# Shaping a nanobody against a Streptomyces acyl carrier protein

The target was an acyl carrier protein from Streptomyces. Its site was a largely helical surface with adjoining loops, mixing hydrophobic and mostly acidic side chains.

Target sequence: MEQSEIANAVREVVREIAPNISEMKESVSLNSLGLDSLGSVELTLRLEDHFGVVFEDDELAFENFESVASIVDLLSAKTAA

Starting nanobody: QVQLVESGGGLVQAGGSLRLSCTASGRTDSILVSAWFRQAPGKEREFLATVRWDDDSAYYMDSVKGRFTISRDKGKNTVYLQMDSLKPEDTAVYYCTAIEADGSIYRYWGQGTQVTVSS

Backbone model:
Amino acid sequence: MEQSEIANAVREVVREIAPNISEMKESVSLNSLGLDSLGSVELTLRLEDHFGVVFEDDELAFENFESVASIVDLLSAKTAA
Amino acid sequence: QVQLVESGGGLVQAGGSLRLSCTASGRTDSILVSAWFRQAPGKEREFLATVRWDDDSAYYMDSVKGRFTISRDKGKNTVYLQMDSLKPEDTAVYYCTAIEADGSIYRYWGQGTQVTVSS
């Protein structure tokens, strides 16, 4: 899956959780755009649904879900196997 | 620390119903979401449904929408999965999970409960 396709899917999931977030530059903190801790936790589960993965305990860290770019990096590594 | 215990699994005929329960104990006041996953024989564990603890809003994978309902009882720290119109392909070990955030993200898993749907 291309990284740009992953990024677009991630943005789609974030908009489902927090519809008020319209612009998501890849390196911008999702928290700074209005995604709170609860939204971030829900995001991890929805990404597991969307991409058909289960994150390991060491992958469940706020820094891995901080931005669209961080999430794309995590998902690219997880799905490259 | 949170401990999760699932119950309610068993053998049911296709078209039947089961309600799974997941009771949380320990330090439960920081739990943000609960979810159900399942793992069928020879397959990877897959997401089913999640419920937010703040407002009880729920989200479901597409294949179980309309058949499964996640809910919770705040007074008992218990999350339920009502499964209706069961199919043989729903046969799996069902796991509940709870997620809290405290400087990091912590996910707890139950030991699982077997659901077997016979044709």

Numbering runs sequentially along each chain, rather than by an antibody scheme. All structures were modelled, so every effect on binding is a prediction, not a measurement.

Initially, the nanobody's CDR1 lay against target Leu38, Val41 and Leu45, CDR2 reached Glu42, Arg46 and Asp49, and CDR3 extended to Leu60 and Phe62. Framework aromatics covered target Leu45 and Val54. Each candidate was made from the running best and compared with it.

## The helical face and its edges

Tyr59→Trp in CDR2 with Ile105→Phe in CDR3 reduced predicted binding. Phe105 touched more of the target, adding Ser40, Val41, Thr44 and Phe65. Trp59 still lay against target Arg46 and Asp49 but lacked tyrosine's hydrogen bond to Asp49, a loss that may have outweighed the extra packing.

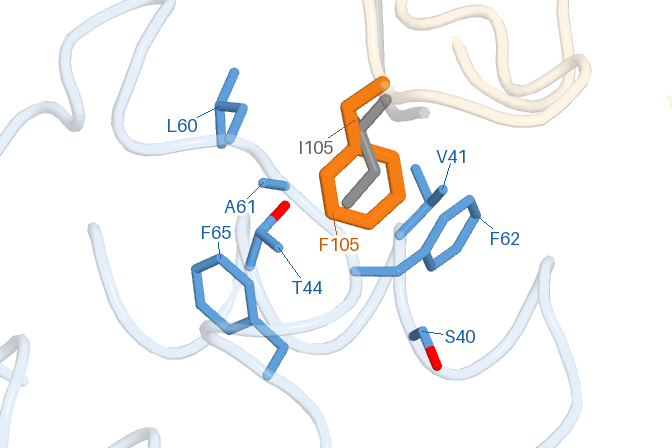
Ile105→Phe near target Val41, Leu60 and Phe62, with the old side chain gray, the new one orange and target residues blue. Each close-up shows one of several predicted models, with close polar atoms joined by dashes; a bond that most other predictions lack is treated as absent in the text.

Arg52→His in CDR2 with Ala101→Ser in CDR3 made the nanobody much less likely to bind, by the model. The salt bridge to target Glu42 became a hydrogen bond, and polar Ser101 only grazed target Phe62, against which alanine had packed. Either could have loosened the fit.

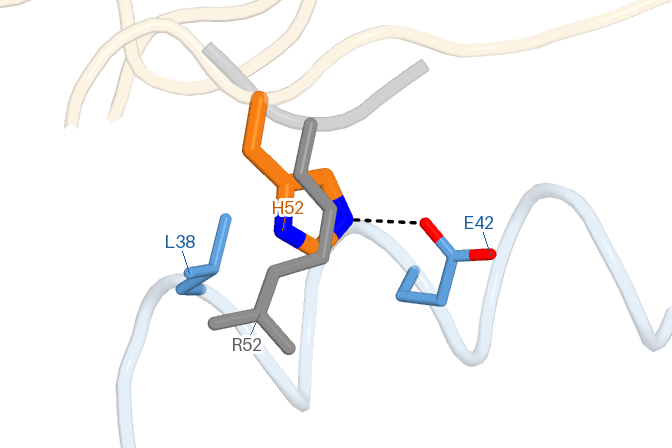
Arg52→His beside target Leu38 and Glu42.

Predicted binding fell sharply with Arg52→Pro, Ile99→Asp and Ser104→Ala, and no reliable pose emerged. In CDR3, Ile99 had covered target Val41 and Leu45, where a buried carboxylate would probably be costly. Proline also removed the charge that paired with target Glu42.

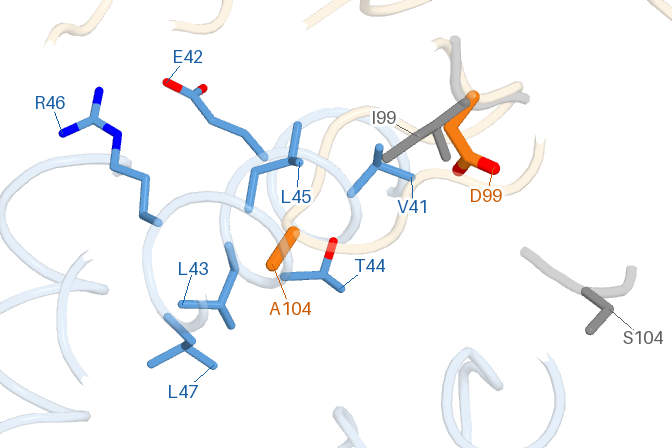
Ser104→Ala and Ile99→Asp, laid onto the earlier pose, with target Val41 through Leu47.

The CDR1 pair Leu32→Pro and Val33→Ile greatly reduced predicted binding. Pro32 kept contact with target Leu38, while Ile33 held Val41 but traded Leu45 for Glu42. Framework Trp109 also left target Val54, so the disturbance apparently spread beyond the loop.

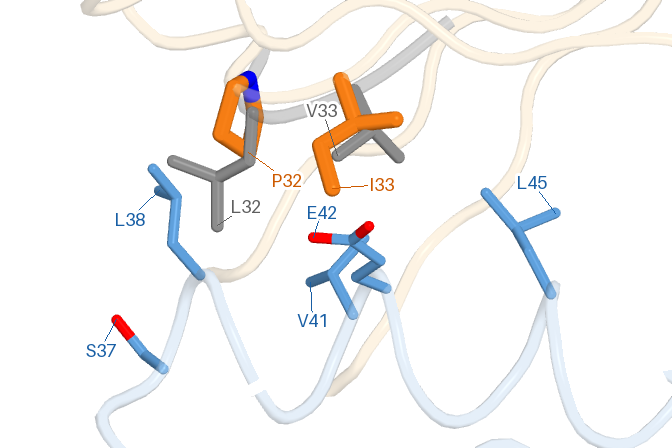
Val33→Ile and Leu32→Pro near target Leu38, Val41, Glu42 and Leu45.

With Tyr59→Asp and Arg107→Tyr, the candidate was far less likely to bind, and the model could not place it with confidence. Arg107 in CDR3 had formed a salt bridge to target Glu48, hydrogen-bonded to the Phe55 backbone and leaned on Leu60. Tyrosine cannot supply that charge, and Asp59 may have been repelled by target Asp49.

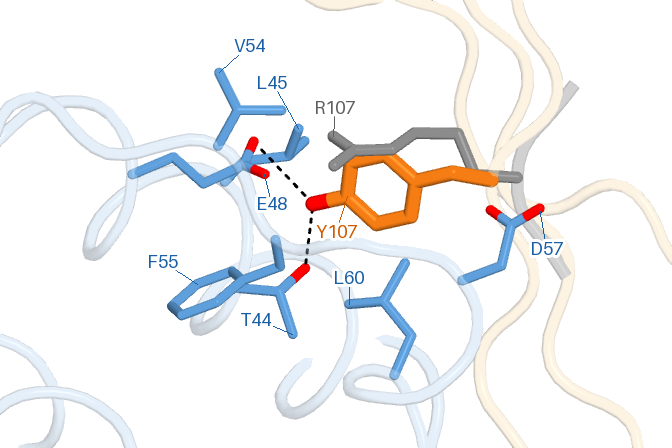
Arg107→Tyr with target Glu48, Phe55 and Leu60.

## The hydrophobic patch and the acidic rim

Val33→Trp, Ile99→Phe and Ile105→Tyr together cut predicted binding steeply. Each aromatic found extra target partners: Trp33 hydrogen-bonded to the Leu38 backbone, Phe99 reached Leu60, and Tyr105 spread to Ser40 and Phe65. Yet the binder's Ala35 lost target Leu45 and its Phe37 lost target Val54, suggesting that the combined bulk lifted the framework away.

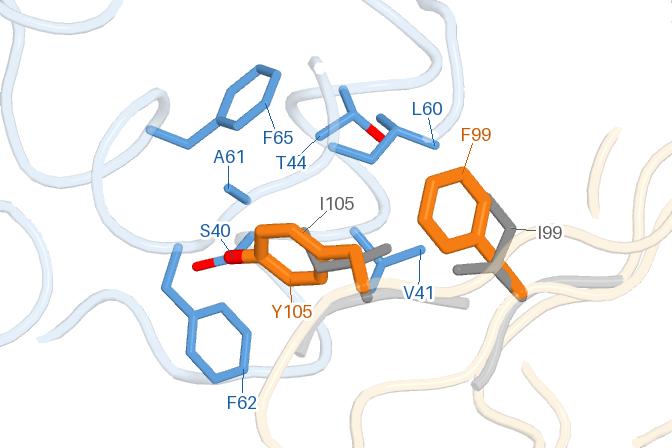
Ile105→Tyr and Ile99→Phe among target Val41, Leu60, Phe62 and Phe65.

Val33→Pro with Ser104→Asn left the nanobody much less likely to bind, by the model. Pro33 gave up valine's hold on target Val41 and Leu45, and Asn104 merely brushed Val41. The pose shifted, pairing binder Arg52 with target Asp36 while breaking framework contacts with Leu45 and Val54.

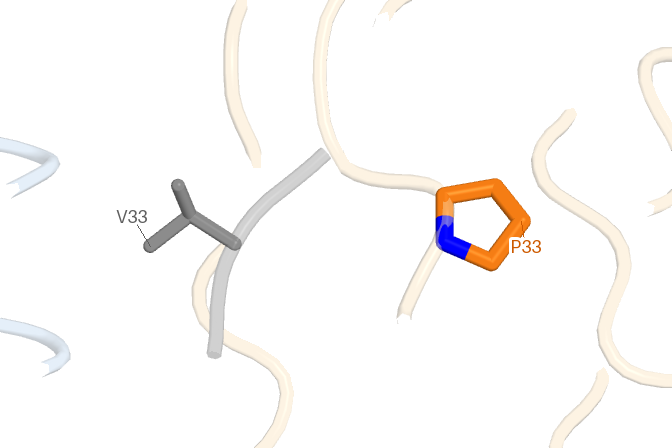
Val33→Pro, with the old binder laid onto the new pose and no target residue close enough to draw.

Leu32→Ile, Asp54→Gln and Arg107→Lys brought a large drop in predicted binding, with no dependable pose. The binder's Leu32 and Asp54 had both rested on target Leu38. Lysine kept the positive charge, but perhaps could not engage target Glu48 and the Phe55 backbone at once, as arginine's branched head had.

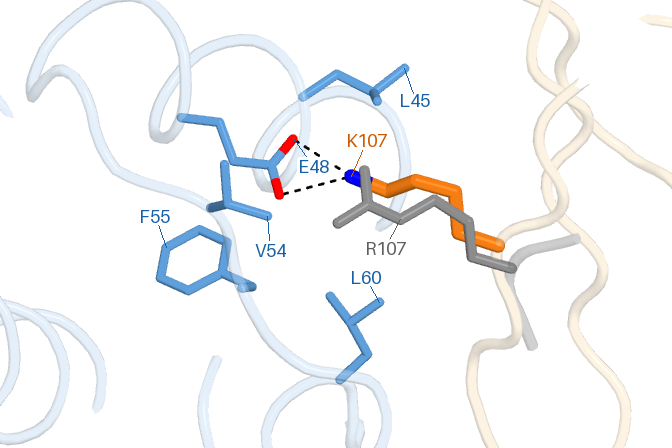
Arg107→Lys near target Glu48, Phe55 and Leu60.

Predicted binding was greatly reduced by Tyr59→Asp, Gly103→Asp and Arg107→Ala, and the pose was again uncertain. Gly103 had scarcely met target Phe62, but alanine removed the bridge to Glu48, and two new carboxylates probably suited this acidic surface poorly.

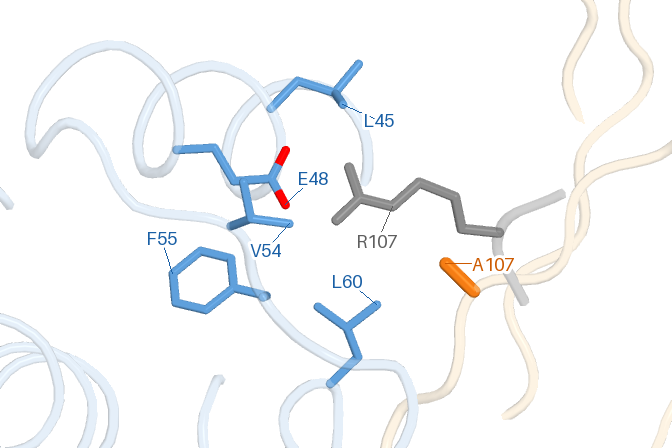
Arg107→Ala with target Glu48, Val54, Phe55 and Leu60.

Ile31→Val with Val33→Met improved predicted binding, and this candidate became the running best. Residue 31 made no steady contact before or after. Met33 kept target Val41 and Leu45 and added Leu38 and Glu42, so its flexible, unbranched side chain was the likelier contributor, though it was not tested alone. Binder Thr50 also gained target Leu45, and Ser104 hydrogen-bonded to the Leu60 backbone.

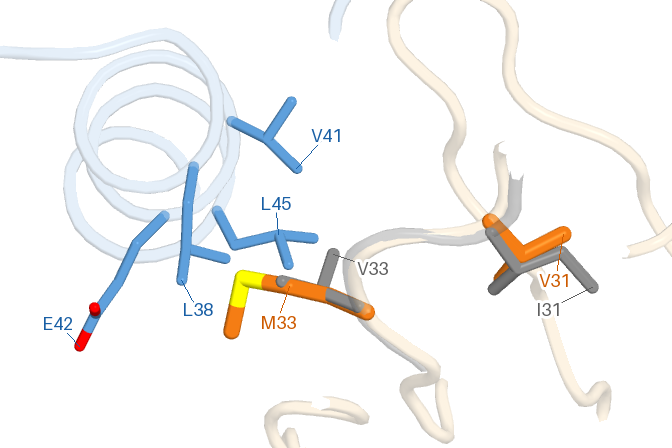
Val33→Met and Ile31→Val, with target Leu38, Val41, Glu42 and Leu45.

## CDR2, CDR3 and the flanks of the site

The CDR2 mutations Arg52→Gly, Asp54→Glu and Tyr59→Trp made the nanobody less likely to bind, by the model. Neither Gly52 nor Glu54 held the target steadily, and the Glu42 salt bridge was gone. Trp59 packed more widely and hydrogen-bonded to target Glu42, but again lost the bond to Asp49.

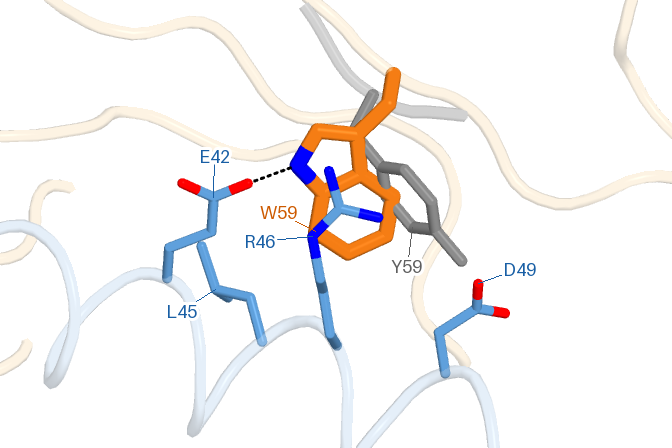
Tyr59→Trp against target Glu42, Leu45, Arg46 and Asp49.

Predicted binding improved with Ala101→Leu, Ser104→Arg and Tyr106→Leu in CDR3, and all three were carried into the running best. Leu101 packed against target Ser37, Val41 and Phe62, which alanine had only skimmed. Residue 104 exchanged its hydrogen bond to the target's Leu60 backbone for one to the Asp57 backbone, while binder Ile105 formed a main-chain hydrogen bond with Leu60. Residue 106 still had no steady contact. Fuller packing and backbone pairing plausibly shared the credit.

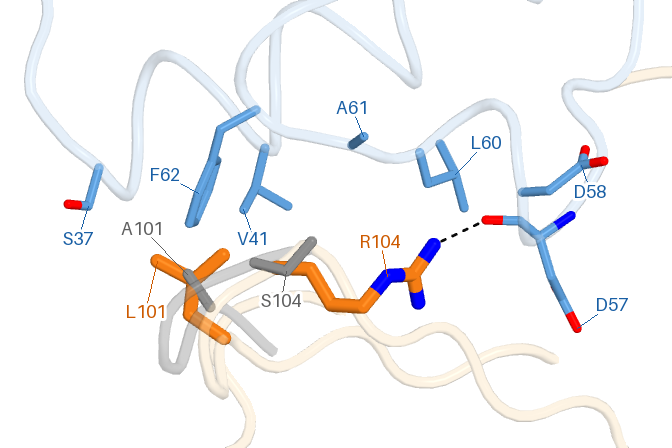
Ala101→Leu and Ser104→Arg near target Ser37, Val41, Asp57 and Phe62.

Leu32→Phe, Leu101→Tyr and Ile105→His severely reduced predicted binding and left no trustworthy pose. Leu101 and Ile105 had both nestled against target Phe62, where larger, more polar rings may have fitted badly.

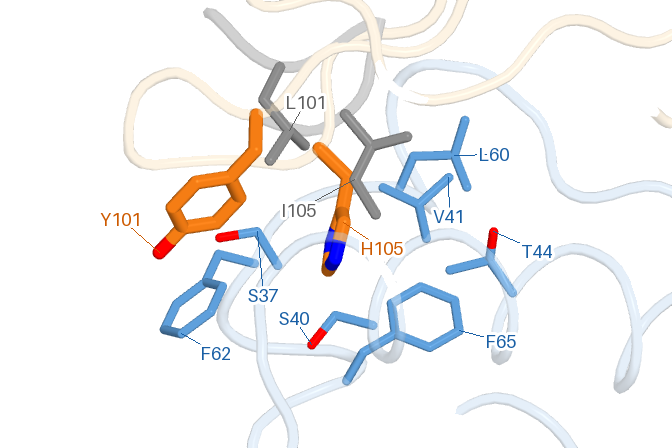
Ile105→His and Leu101→Tyr near target Val41, Leu60 and Phe62.

Gly103→Thr with Ile105→Pro was far less likely to bind, by the model. Thr103, like glycine, only grazed target Phe62. Pro105 still packed against target Leu60 and Phe62, but the main-chain hydrogen bond disappeared, consistent with proline's missing amide hydrogen. Binder Leu101 also lost target Val41.

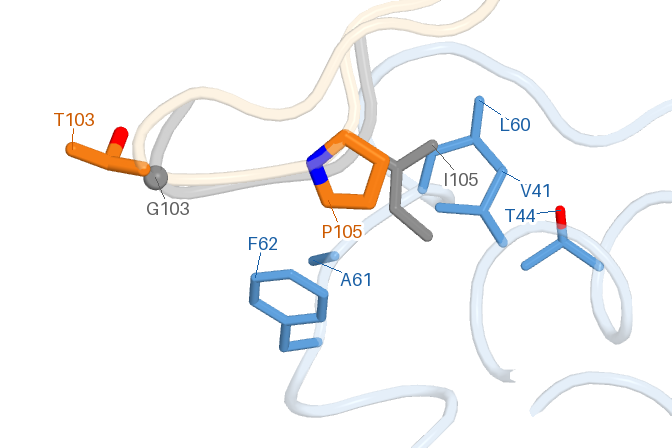
Ile105→Pro and Gly103→Thr beside target Leu60, Ala61 and Phe62.

Leu32→Val and Arg104→Lys left predicted binding essentially unchanged, so neither was kept. Val32 sat more firmly on target Leu38 and Val41, while Lys104 lost the bond to the Asp57 backbone. Binder Ile105 traded target Leu60, including the main-chain bond, for Val41. Gains and losses may have cancelled.

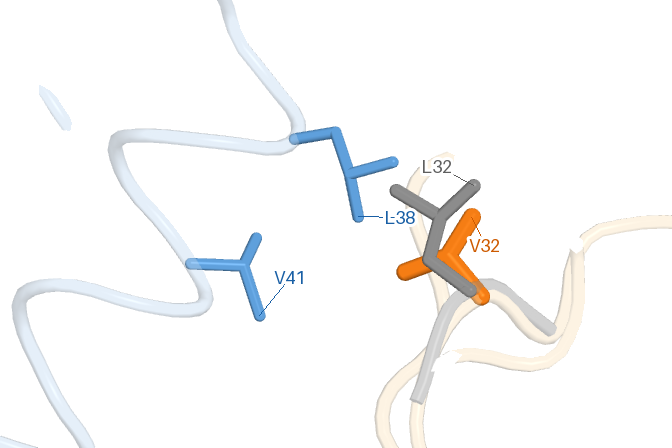
Leu32→Val beside target Leu38 and Val41.

With Thr50→Tyr, Arg52→Ser and Gly103→Arg, predicted binding stayed about level and the running best stood. Ser52 lost the salt bridge to target Glu42, but Tyr50 kept Leu45 and hydrogen-bonded to Glu42 and Arg46, apparently compensating. Arg103 remained peripheral, just reaching target Phe62.

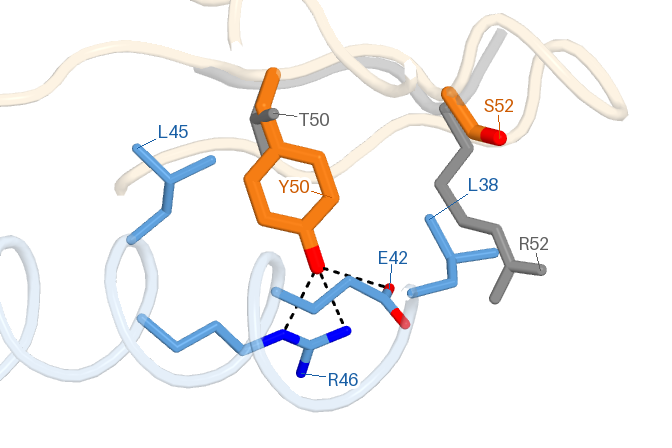
Thr50→Tyr and Arg52→Ser with target Leu38, Glu42, Leu45 and Arg46.

Leu32→Phe with Ile99→Val lowered predicted binding sharply. Phe32 packed more closely against target Leu38 and Val41, but binder Met33 and Arg52 lost their packing on Leu38. The shorter Val99 no longer reached target Leu45, and binder Ala35 lost it too, suggesting a thinner hydrophobic core.

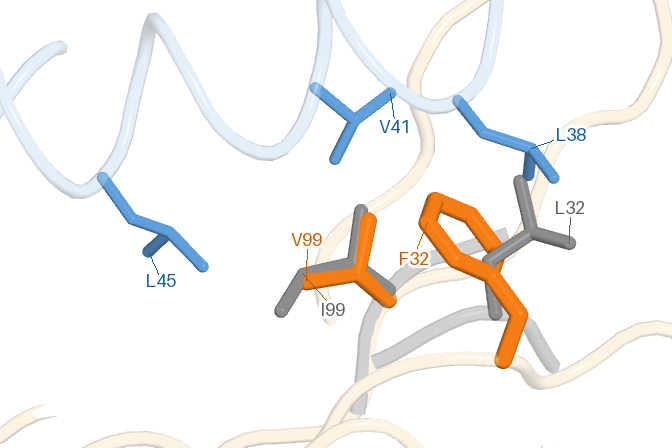
Leu32→Phe and Ile99→Val with target Leu38, Val41 and Leu45.

## What the target wants

The best design overall carried Ile31→Val, Val33→Met, Ala101→Leu, Ser104→Arg and Tyr106→Leu. By the model, it was far more likely to bind than the start, and its interface was confidently predicted.

Final nanobody: QVQLVESGGGLVQAGGSLRLSCTASGRTDSVLMSAWFRQAPGKEREFLATVRWDDDSAYYMDSVKGRFTISRDKGKNTVYLQMDSLKPEDTAVYYCTAIELDGRILRYWGQGTQVTVSS

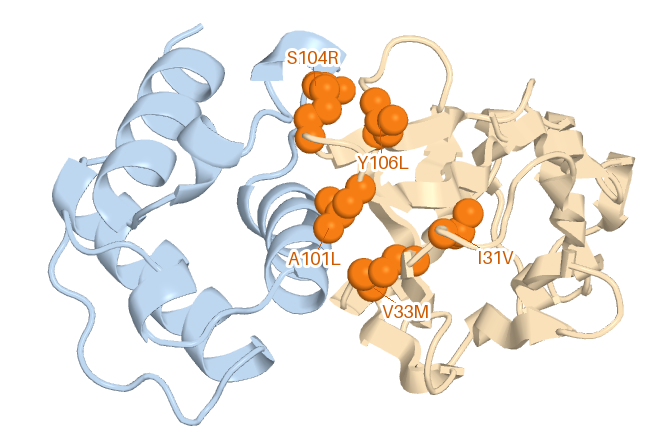
The final complex, with the target pale blue, the binder pale orange and side chains that differ from the start as orange spheres.

Mutations always came in groups, so individual preferences are inferences. The predictions favor aliphatic side chains over target Leu38, Val41, Leu45, Leu60 and Phe62: methionine at binder position 33, isoleucine at 99 and 105, and leucine at 101. These should leave room for framework Phe37, Phe47 and Trp109 to settle over target Leu45 and Val54.

Around that core, they favor hydrogen-bond donors facing the target's acids: binder Arg107 for Glu48, Tyr59 for Asp49, and Arg52 for Glu42, where Tyr50 may stand in. Arginine at 104 suited the target's Asp57 backbone, though lysine was tolerated alongside Val32.

The predictions argue against prolines in the contacting loops, added acidic residues, replacement of Arg107, and rings at 32, 33, 99, 101 or 105. Those rings often touched more of the target, yet every candidate carrying one was predicted to bind less well.